# Designing a minibinder against a Bradyrhizobium stress responsive protein

The target is a stress responsive protein from Bradyrhizobium.

Target sequence: MFLHVVMMQFNRDADAQFHQRVQHYCARIKSECDGVAGYDFQPNLASRSDGLDHAVIGAFADSAAHDRYQVSSAHQEMKAYMASFIERLVVCDSEIQTFS

Starting binder: MSVDERKAYYYEKKLDMYEKDQEKAMKMHEKLKAEHAQAVADGADPDDVEVLGATVMYMHVLHHL

Predicted starting complex, target first:
Amino acid sequence: MFLHVVMMQFNRDADAQFHQRVQHYCARIKSECDGVAGYDFQPNLASRSDGLDHAVIGAFADSAAHDRYQVSSAHQEMKAYMASFIERLVVCDSEIQTFS
Amino acid sequence: MSVDERKAYYYEKKLDMYEKDQEKAMKMHEKLKAEHAQAVADGADPDDVEVLGATVMYMHVLHHL
């Protein structure tokens, strides 16, 4: 399984409407992209967040599913929407074993 | 133009570049990172430095989110 985690810090313009719009993009990605086991936008609950207060967390069947997501219209529109709100981001992409 | 208006202008231009040719946009992003570093080192106008830095970050998001 391919895990795509993006931790972000937002500027002051990011409000409840921004959060709701990002949630709608997450729903579109899960609906329109094949091989998406999960895709969510949540607060970072860690006290050691370094100011990175939110994360996008995507889980994909494999790296090919992640590649298709990267070029999908839903993801491109999400990036275009979010980019002016983001002051800083850190990305972790990794392959993980499923827990069983 | 205010700083915010200048940022919006450059964001629109860089988004258009990114959507049409991501390789060209990547090269532009590297060029702007170098220009921002030079402007900081030269003590350039603070508003110019802010707009350039914000444009660099905007493009960083487009490439890495």

Every structure and binding outcome described here was computed rather than measured.

## The binder's tail and the helices beside it

With L62I+H64Y+L65H, the complex was predicted to be far more loosely bound than with the starting design, our baseline. The binder's terminal Leu65 had rested against the target's Val6, Lys79 and Met82, while Leu62 touched Lys79 and His64 grazed Leu89 and Val91. No reliable binding arrangement emerged, but polar histidine may have suited the tail's greasy surroundings poorly.

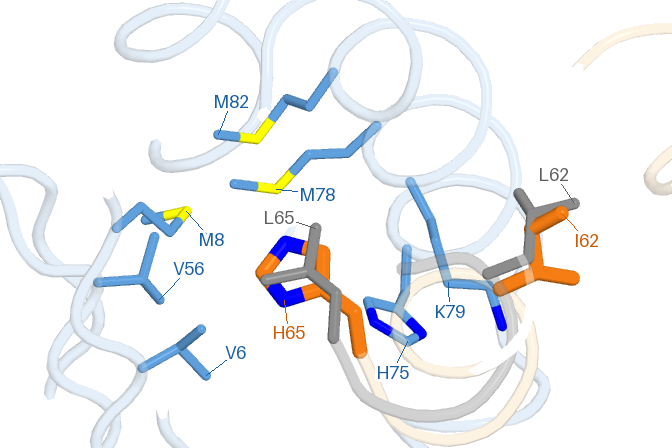
L65H and L62I near the target's Val6, Lys79 and Met82, with old side chains gray, new ones orange and target residues blue. Only one of the repeated predictions is pictured each time, with dashes for its possible hydrogen bonds; only those that persist from model to model count as bonds in the text.

Against the baseline, Y11Q+L15T+Y58R likely lost heavily on binding. Tyr11 and Leu15, in the binder's first helix, and Tyr58, in its third, had covered the target's helical Ala80, Ala83 and Ser84. The model could not place this candidate with confidence, perhaps because that patch offers polar replacements little.

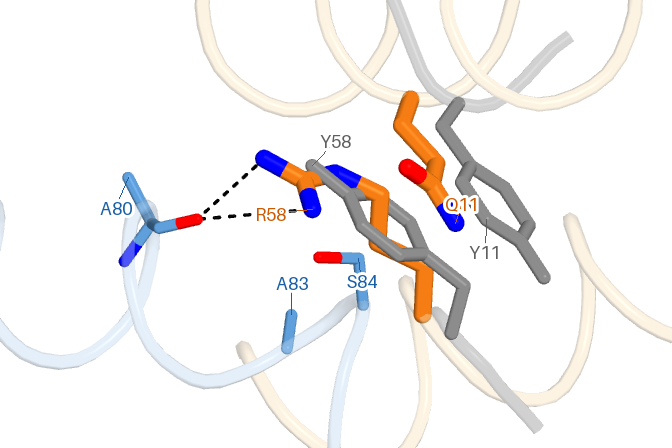
Y58R and Y11Q beside the target's Ala80, Ala83 and Ser84.

L15K+Y58F+L65I was predicted to be highly detrimental to binding, leaving the binder's position uncertain. It put a charge where Leu15 had met the target's Ala80, removed the Tyr58 hydroxyl and reshaped the tail. The effects could not be separated.

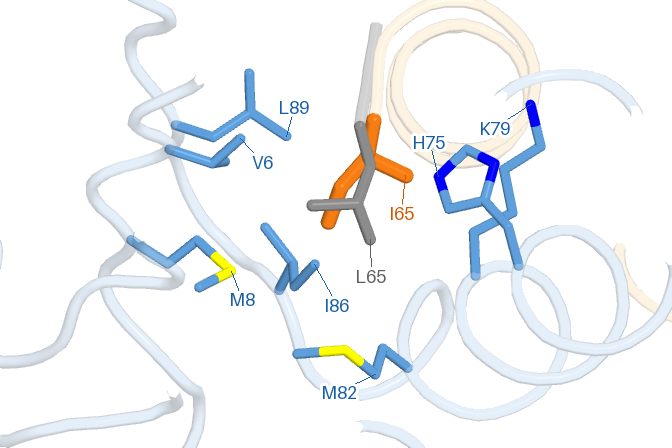
L65I among the target's Val6, Met8, Lys79 and Met82.

The binder carrying Y11L+M57K+L65S showed a large loss of predicted affinity, with no dependable interface. Tyr11 had touched the target's Ser84, and the third helix's Met57 had lain along Glu87 and Arg88. Shrinking Leu65 to serine plausibly sacrificed hydrophobic contact, though it was not tested alone.

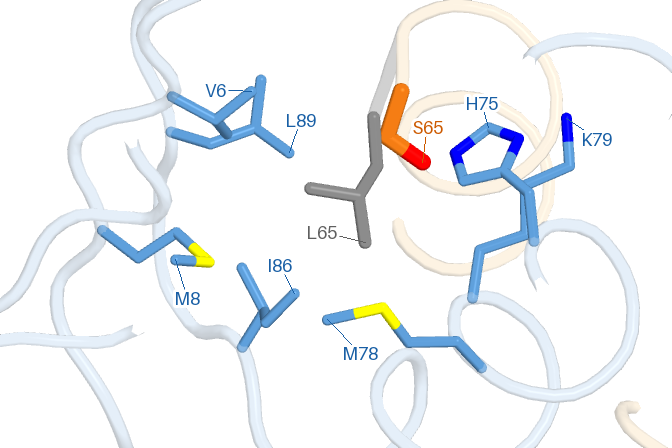
L65S near the target's Val6, Met8 and Lys79.

With K14Y+Y58F, the modelled complex seemed about as tightly bound, so the baseline stayed. Position 14, in the first helix, had no lasting contact either way. Phe58 covered the target's Ala83 and Ser84 as tyrosine had, suggesting the hydroxyl was dispensable. The binder's Tyr18 gained a hydrogen bond to the target's Gln76, without evident benefit.

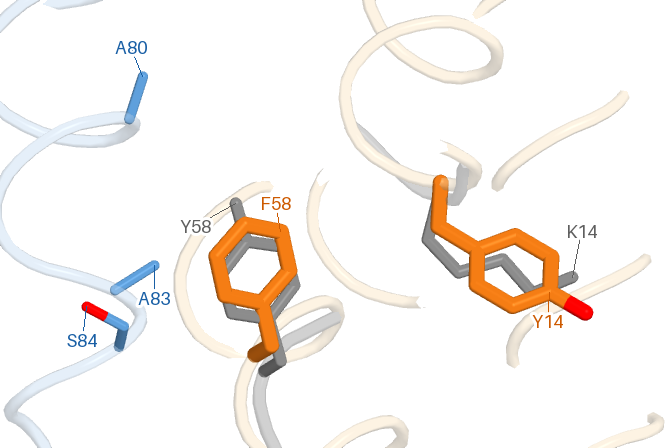
Y58F and K14Y with the target's Ala80, Ala83 and Ser84.

## The third helix and its neighbors

Y58T+V61E+L62E likely lost to the baseline by a wide margin, and no trustworthy complex formed. The binder's Val61 had nestled against the target's Ala83, Ile86 and Leu89. Burying a carboxylate there would probably be costly, and the candidate also gave up the ring at 58 and the leucine at 62.

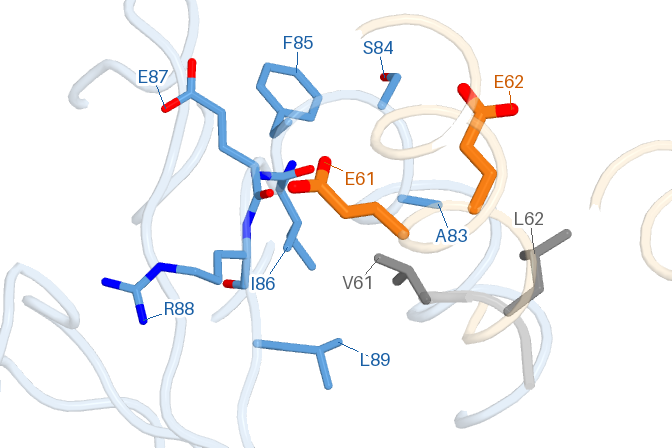
L62E and V61E, laid onto the earlier design's pose, near the target's Ala83, Ile86 and Leu89.

Applied to this binder, Y18F+V61L+L62A was predicted to be very damaging, leaving its placement unresolved. Phenylalanine could not reproduce the side-chain hydrogen bonding available to Tyr18, which had bonded to the target's Lys79. Positions 61 and 62 stayed nonpolar but changed size, so shape may also have mattered.

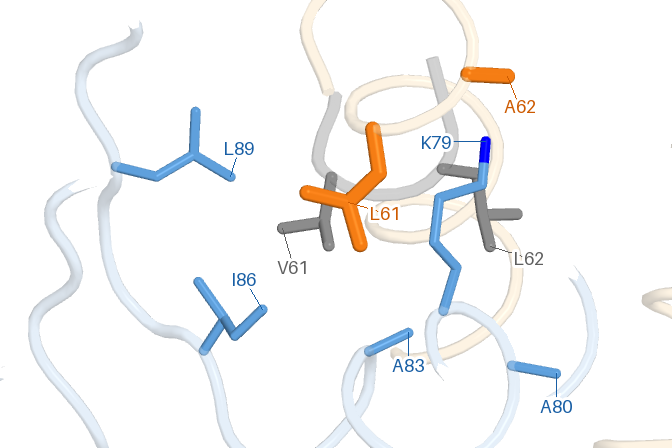
V61L and L62A beside the target's Lys79, Ala83 and Leu89.

Compared with the baseline, Y18R+M57I+H64S showed a steep drop in computed affinity. Arginine at 18 might have repelled the target's Lys79, while the other changes altered contacts along the strand from Glu87 to Val91. Without a credible complex, that remained a guess.

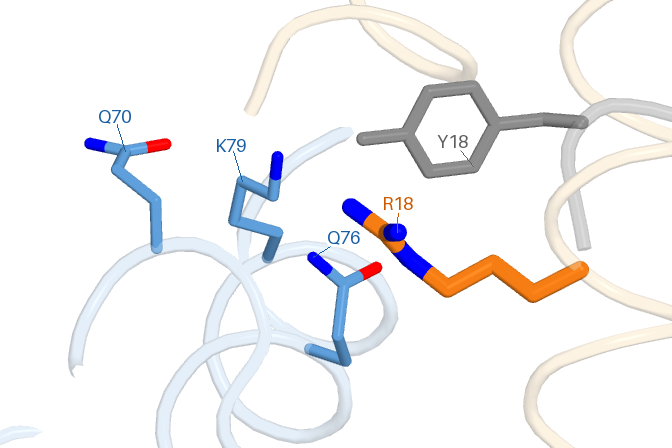
Y18R, laid onto the earlier design's pose, near the target's Gln70, Gln76 and Lys79.

With H60N+L62W, the complex was expected to be much more loosely bound, and the binder found no convincing position. Its His60 had leaned on the target's Leu89, and the Leu62 backbone had hydrogen-bonded to Lys79. Bulky tryptophan may have disrupted that close approach.

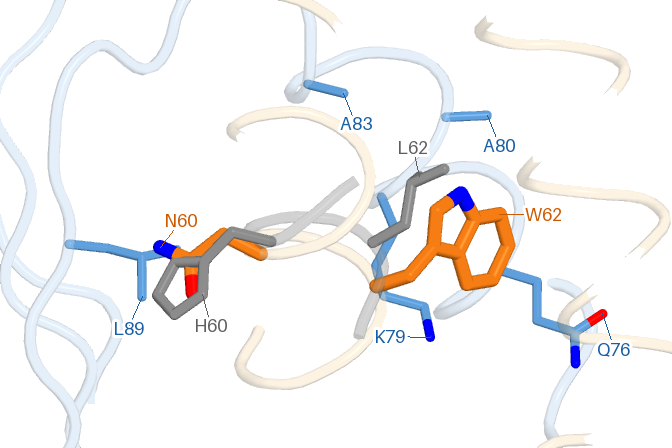
L62W and H60N with the target's Lys79, Ala83 and Leu89.

## The pocket and its rim

Against the baseline, K14M+A44S+L65F likely won on binding by a wide margin, and it became the new baseline. Met14 and the loop residue Ser44, like their predecessors, made no persistent target contact. Phe65 kept the leucine's contacts with the target's Val6, Lys79 and Met82, and also lay against Met8, Val56, His75, Ile86 and Leu89. Its backbone still hydrogen-bonded to the target's His4, but exchanged His75 for Gln70. The ring appeared to fill a hydrophobic pocket between helix and sheet more completely, making it the likeliest source of the gain, although it was not isolated.

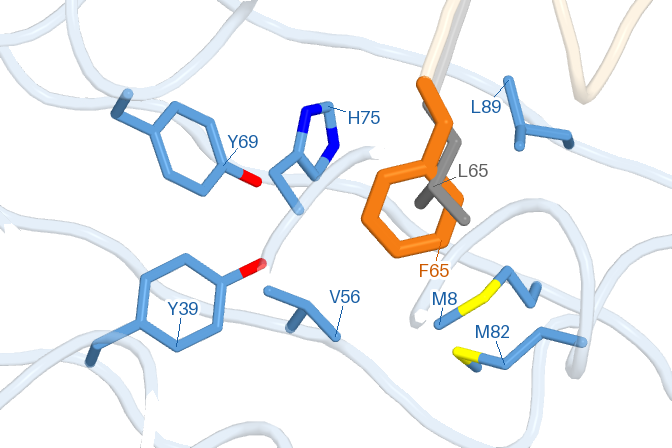
L65F among the target's Met8, Val56, His75, Met82 and Leu89.

V61K+L62F was predicted to be severely detrimental to binding, and yielded no reliable arrangement. Lysine brought charge to the valine's nonpolar site on the target's Ala83, Ile86 and Leu89, while phenylalanine added bulk beside Lys79. Either could have been responsible.

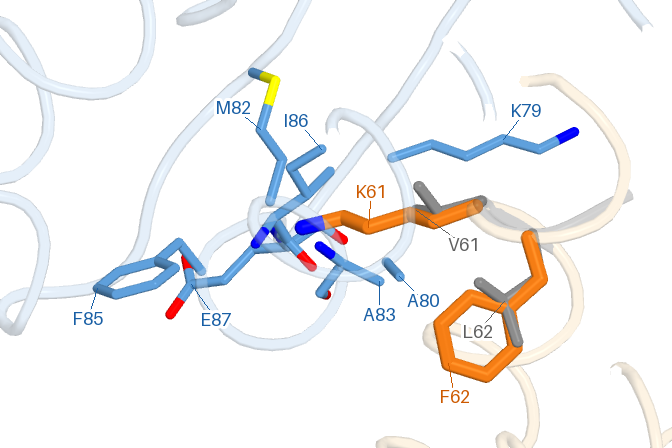
V61K and L62F, laid onto the earlier design's pose, near the target's Lys79, Ala83 and Ile86.

The binder carrying M57I+Y58F+F65G showed a large loss of predicted affinity. Gly65 offered only a backbone hydrogen bond to the target's His75, leaving the pocket empty, which was probably the main cost. Ile57 touched only Glu87, where Met57 had spanned the target's Ile86 through Leu89. Phe58 preserved the tyrosine's contacts.

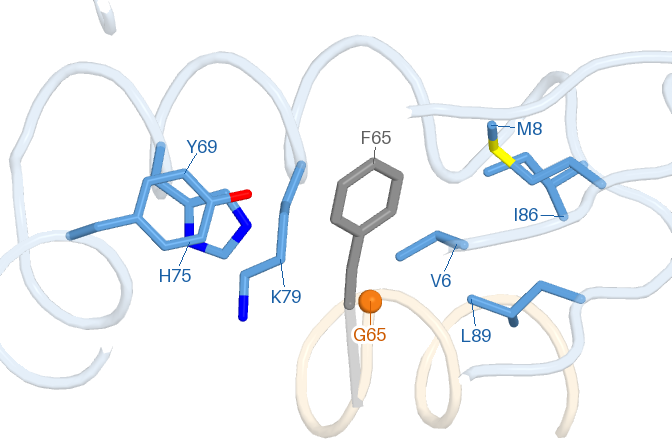
F65G near the target's Val6, Met8, His75 and Leu89.

## Along the target's helix and strand

With M57L+Y58F, the predicted complex seemed about as tightly bound, and the baseline was kept. Leu57 reached only the target's Glu87, the binder's His60 lost touch with Leu89, and Phe58 stayed on Ala83 and Ser84. Methionine's longer reach apparently contributed little.

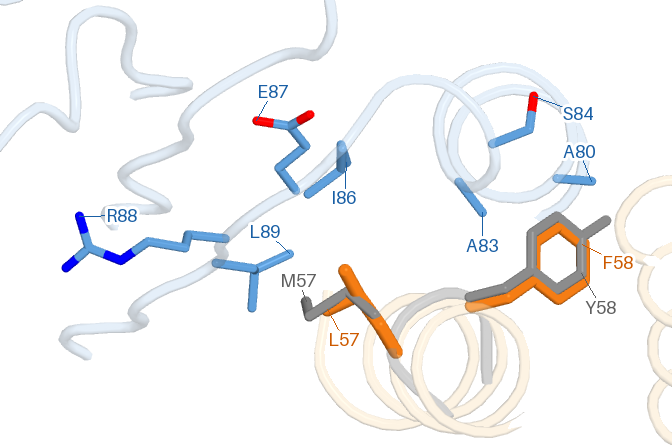
M57L and Y58F beside the target's Ala83, Ser84 and Glu87.

Against the baseline, Y58F+H60N+V61A likely lost on binding. Phe58 held its place, but Asn60 only brushed the target's Leu89, and Ala61 lost that residue while retaining Ala83 and Ile86. New contacts from the binder's Leu62 to Ala83 and Phe65 to Met78 seemingly did not compensate for uncovering Leu89.

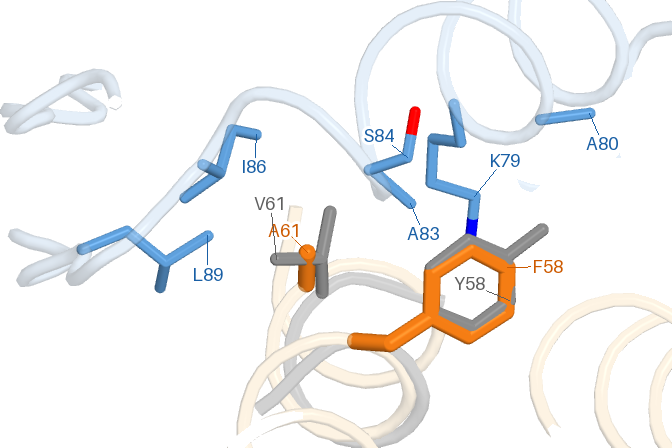
V61A and Y58F near the target's Ala83, Ile86 and Leu89.

Y11R+M57I was predicted to be roughly neutral for binding and was not adopted. Arg11 touched the target's Ser84 as tyrosine had, and Ile57 again met only Glu87. This tolerance strengthened the case that F65G had driven the earlier loss with M57I+Y58F+F65G.

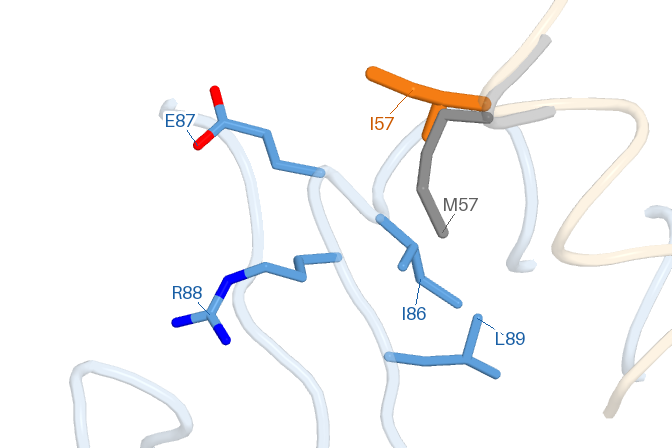
M57I alongside the target's Ile86, Glu87, Arg88 and Leu89.

Compared with the baseline, the binder carrying Y58W+L62Y showed a sharp fall in predicted affinity and could not be positioned reliably. Both changes enlarged side chains facing the target's helix, at Ala83 and Ser84 for position 58 and at Lys79 for position 62. Crowding was a plausible cause.

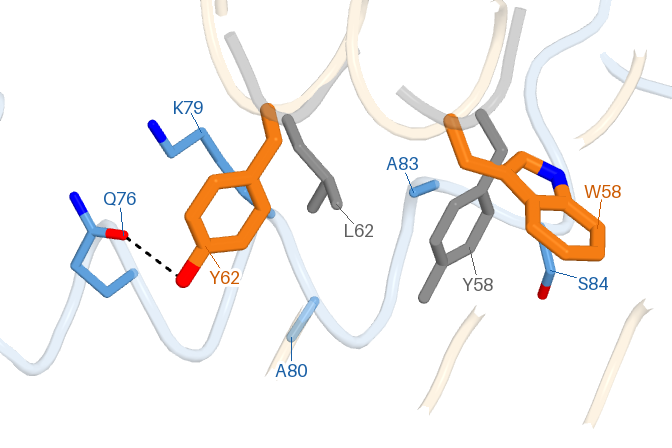
L62Y and Y58W with the target's Lys79, Ala83 and Ser84.

With Y18F+H60Y+V61L, the modelled complex seemed more loosely bound. Phe18 lost the tyrosine's hydrogen bonds to the target's Gln76 and Lys79. Tyr60 stayed on Leu89, while Leu61 traded Ile86 for Lys79. Elsewhere, the binder's Tyr11 moved from Ser84 to Ala80 and Ala83, Leu15 left Ala80, Met57 left Glu87, and His64 met Val91. Both the missing bonds and this shifted fit may have hurt.

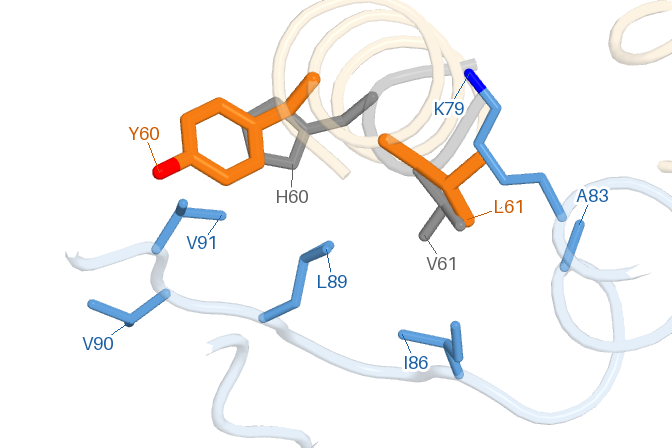
V61L and H60Y near the target's Lys79, Ile86, Leu89 and Val91.

Against the baseline, Y58F+H63F likely won on binding, and both changes were kept. Phe58 covered the target's Ala83 and Ser84 as before, and position 63, in the third helix, had no sustained target contact with either side chain. Earlier ties involving Y58F pointed toward H63F, but the contacts did not explain the gain.

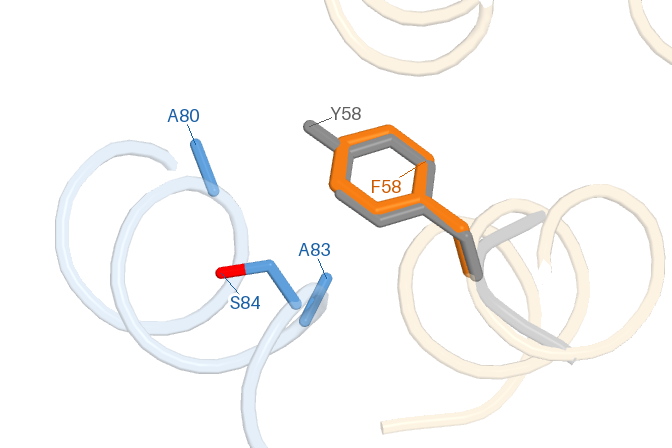
Y58F beside the target's Ala80, Ala83 and Ser84.

## What this target wants

The best design carried K14M+A44S+Y58F+H63F+L65F. It was predicted to bind far better than the starting design, through a confidently modelled interface.

Final binder: MSVDERKAYYYEKMLDMYEKDQEKAMKMHEKLKAEHAQAVADGSDPDDVEVLGATVMFMHVLFHF

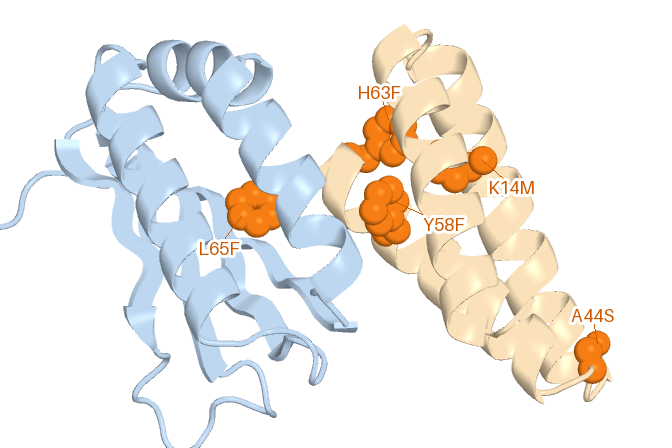
The whole final complex, with the target pale blue, the binder pale orange and side chains that differ from the start as orange spheres.

Above all, the predictions favored phenylalanine at binder position 65, filling the pocket lined by the target's Val6, Met8, Val56, Met82, Ile86 and Leu89. Nearby, they favored compact, nonpolar Val61 against Ala83, Ile86 and Leu89, with His60 also covering Leu89. Leu62 looked worth preserving beside the target's Lys79: every candidate that replaced it fared far worse, though always with other changes.

Along the target's helix, the predictions favored phenylalanine or tyrosine at binder position 58, Leu15 over Ala80, and Tyr18 hydrogen-bonding to Gln76 and Lys79. Binder positions 11 and 57 were more forgiving, and Phe63 accompanied a gain for unclear reasons. The changes to avoid, judging from these combined substitutions, were a small or polar residue at 65, charge at 61, extra bulk at 62 and loss of the tyrosine at 18.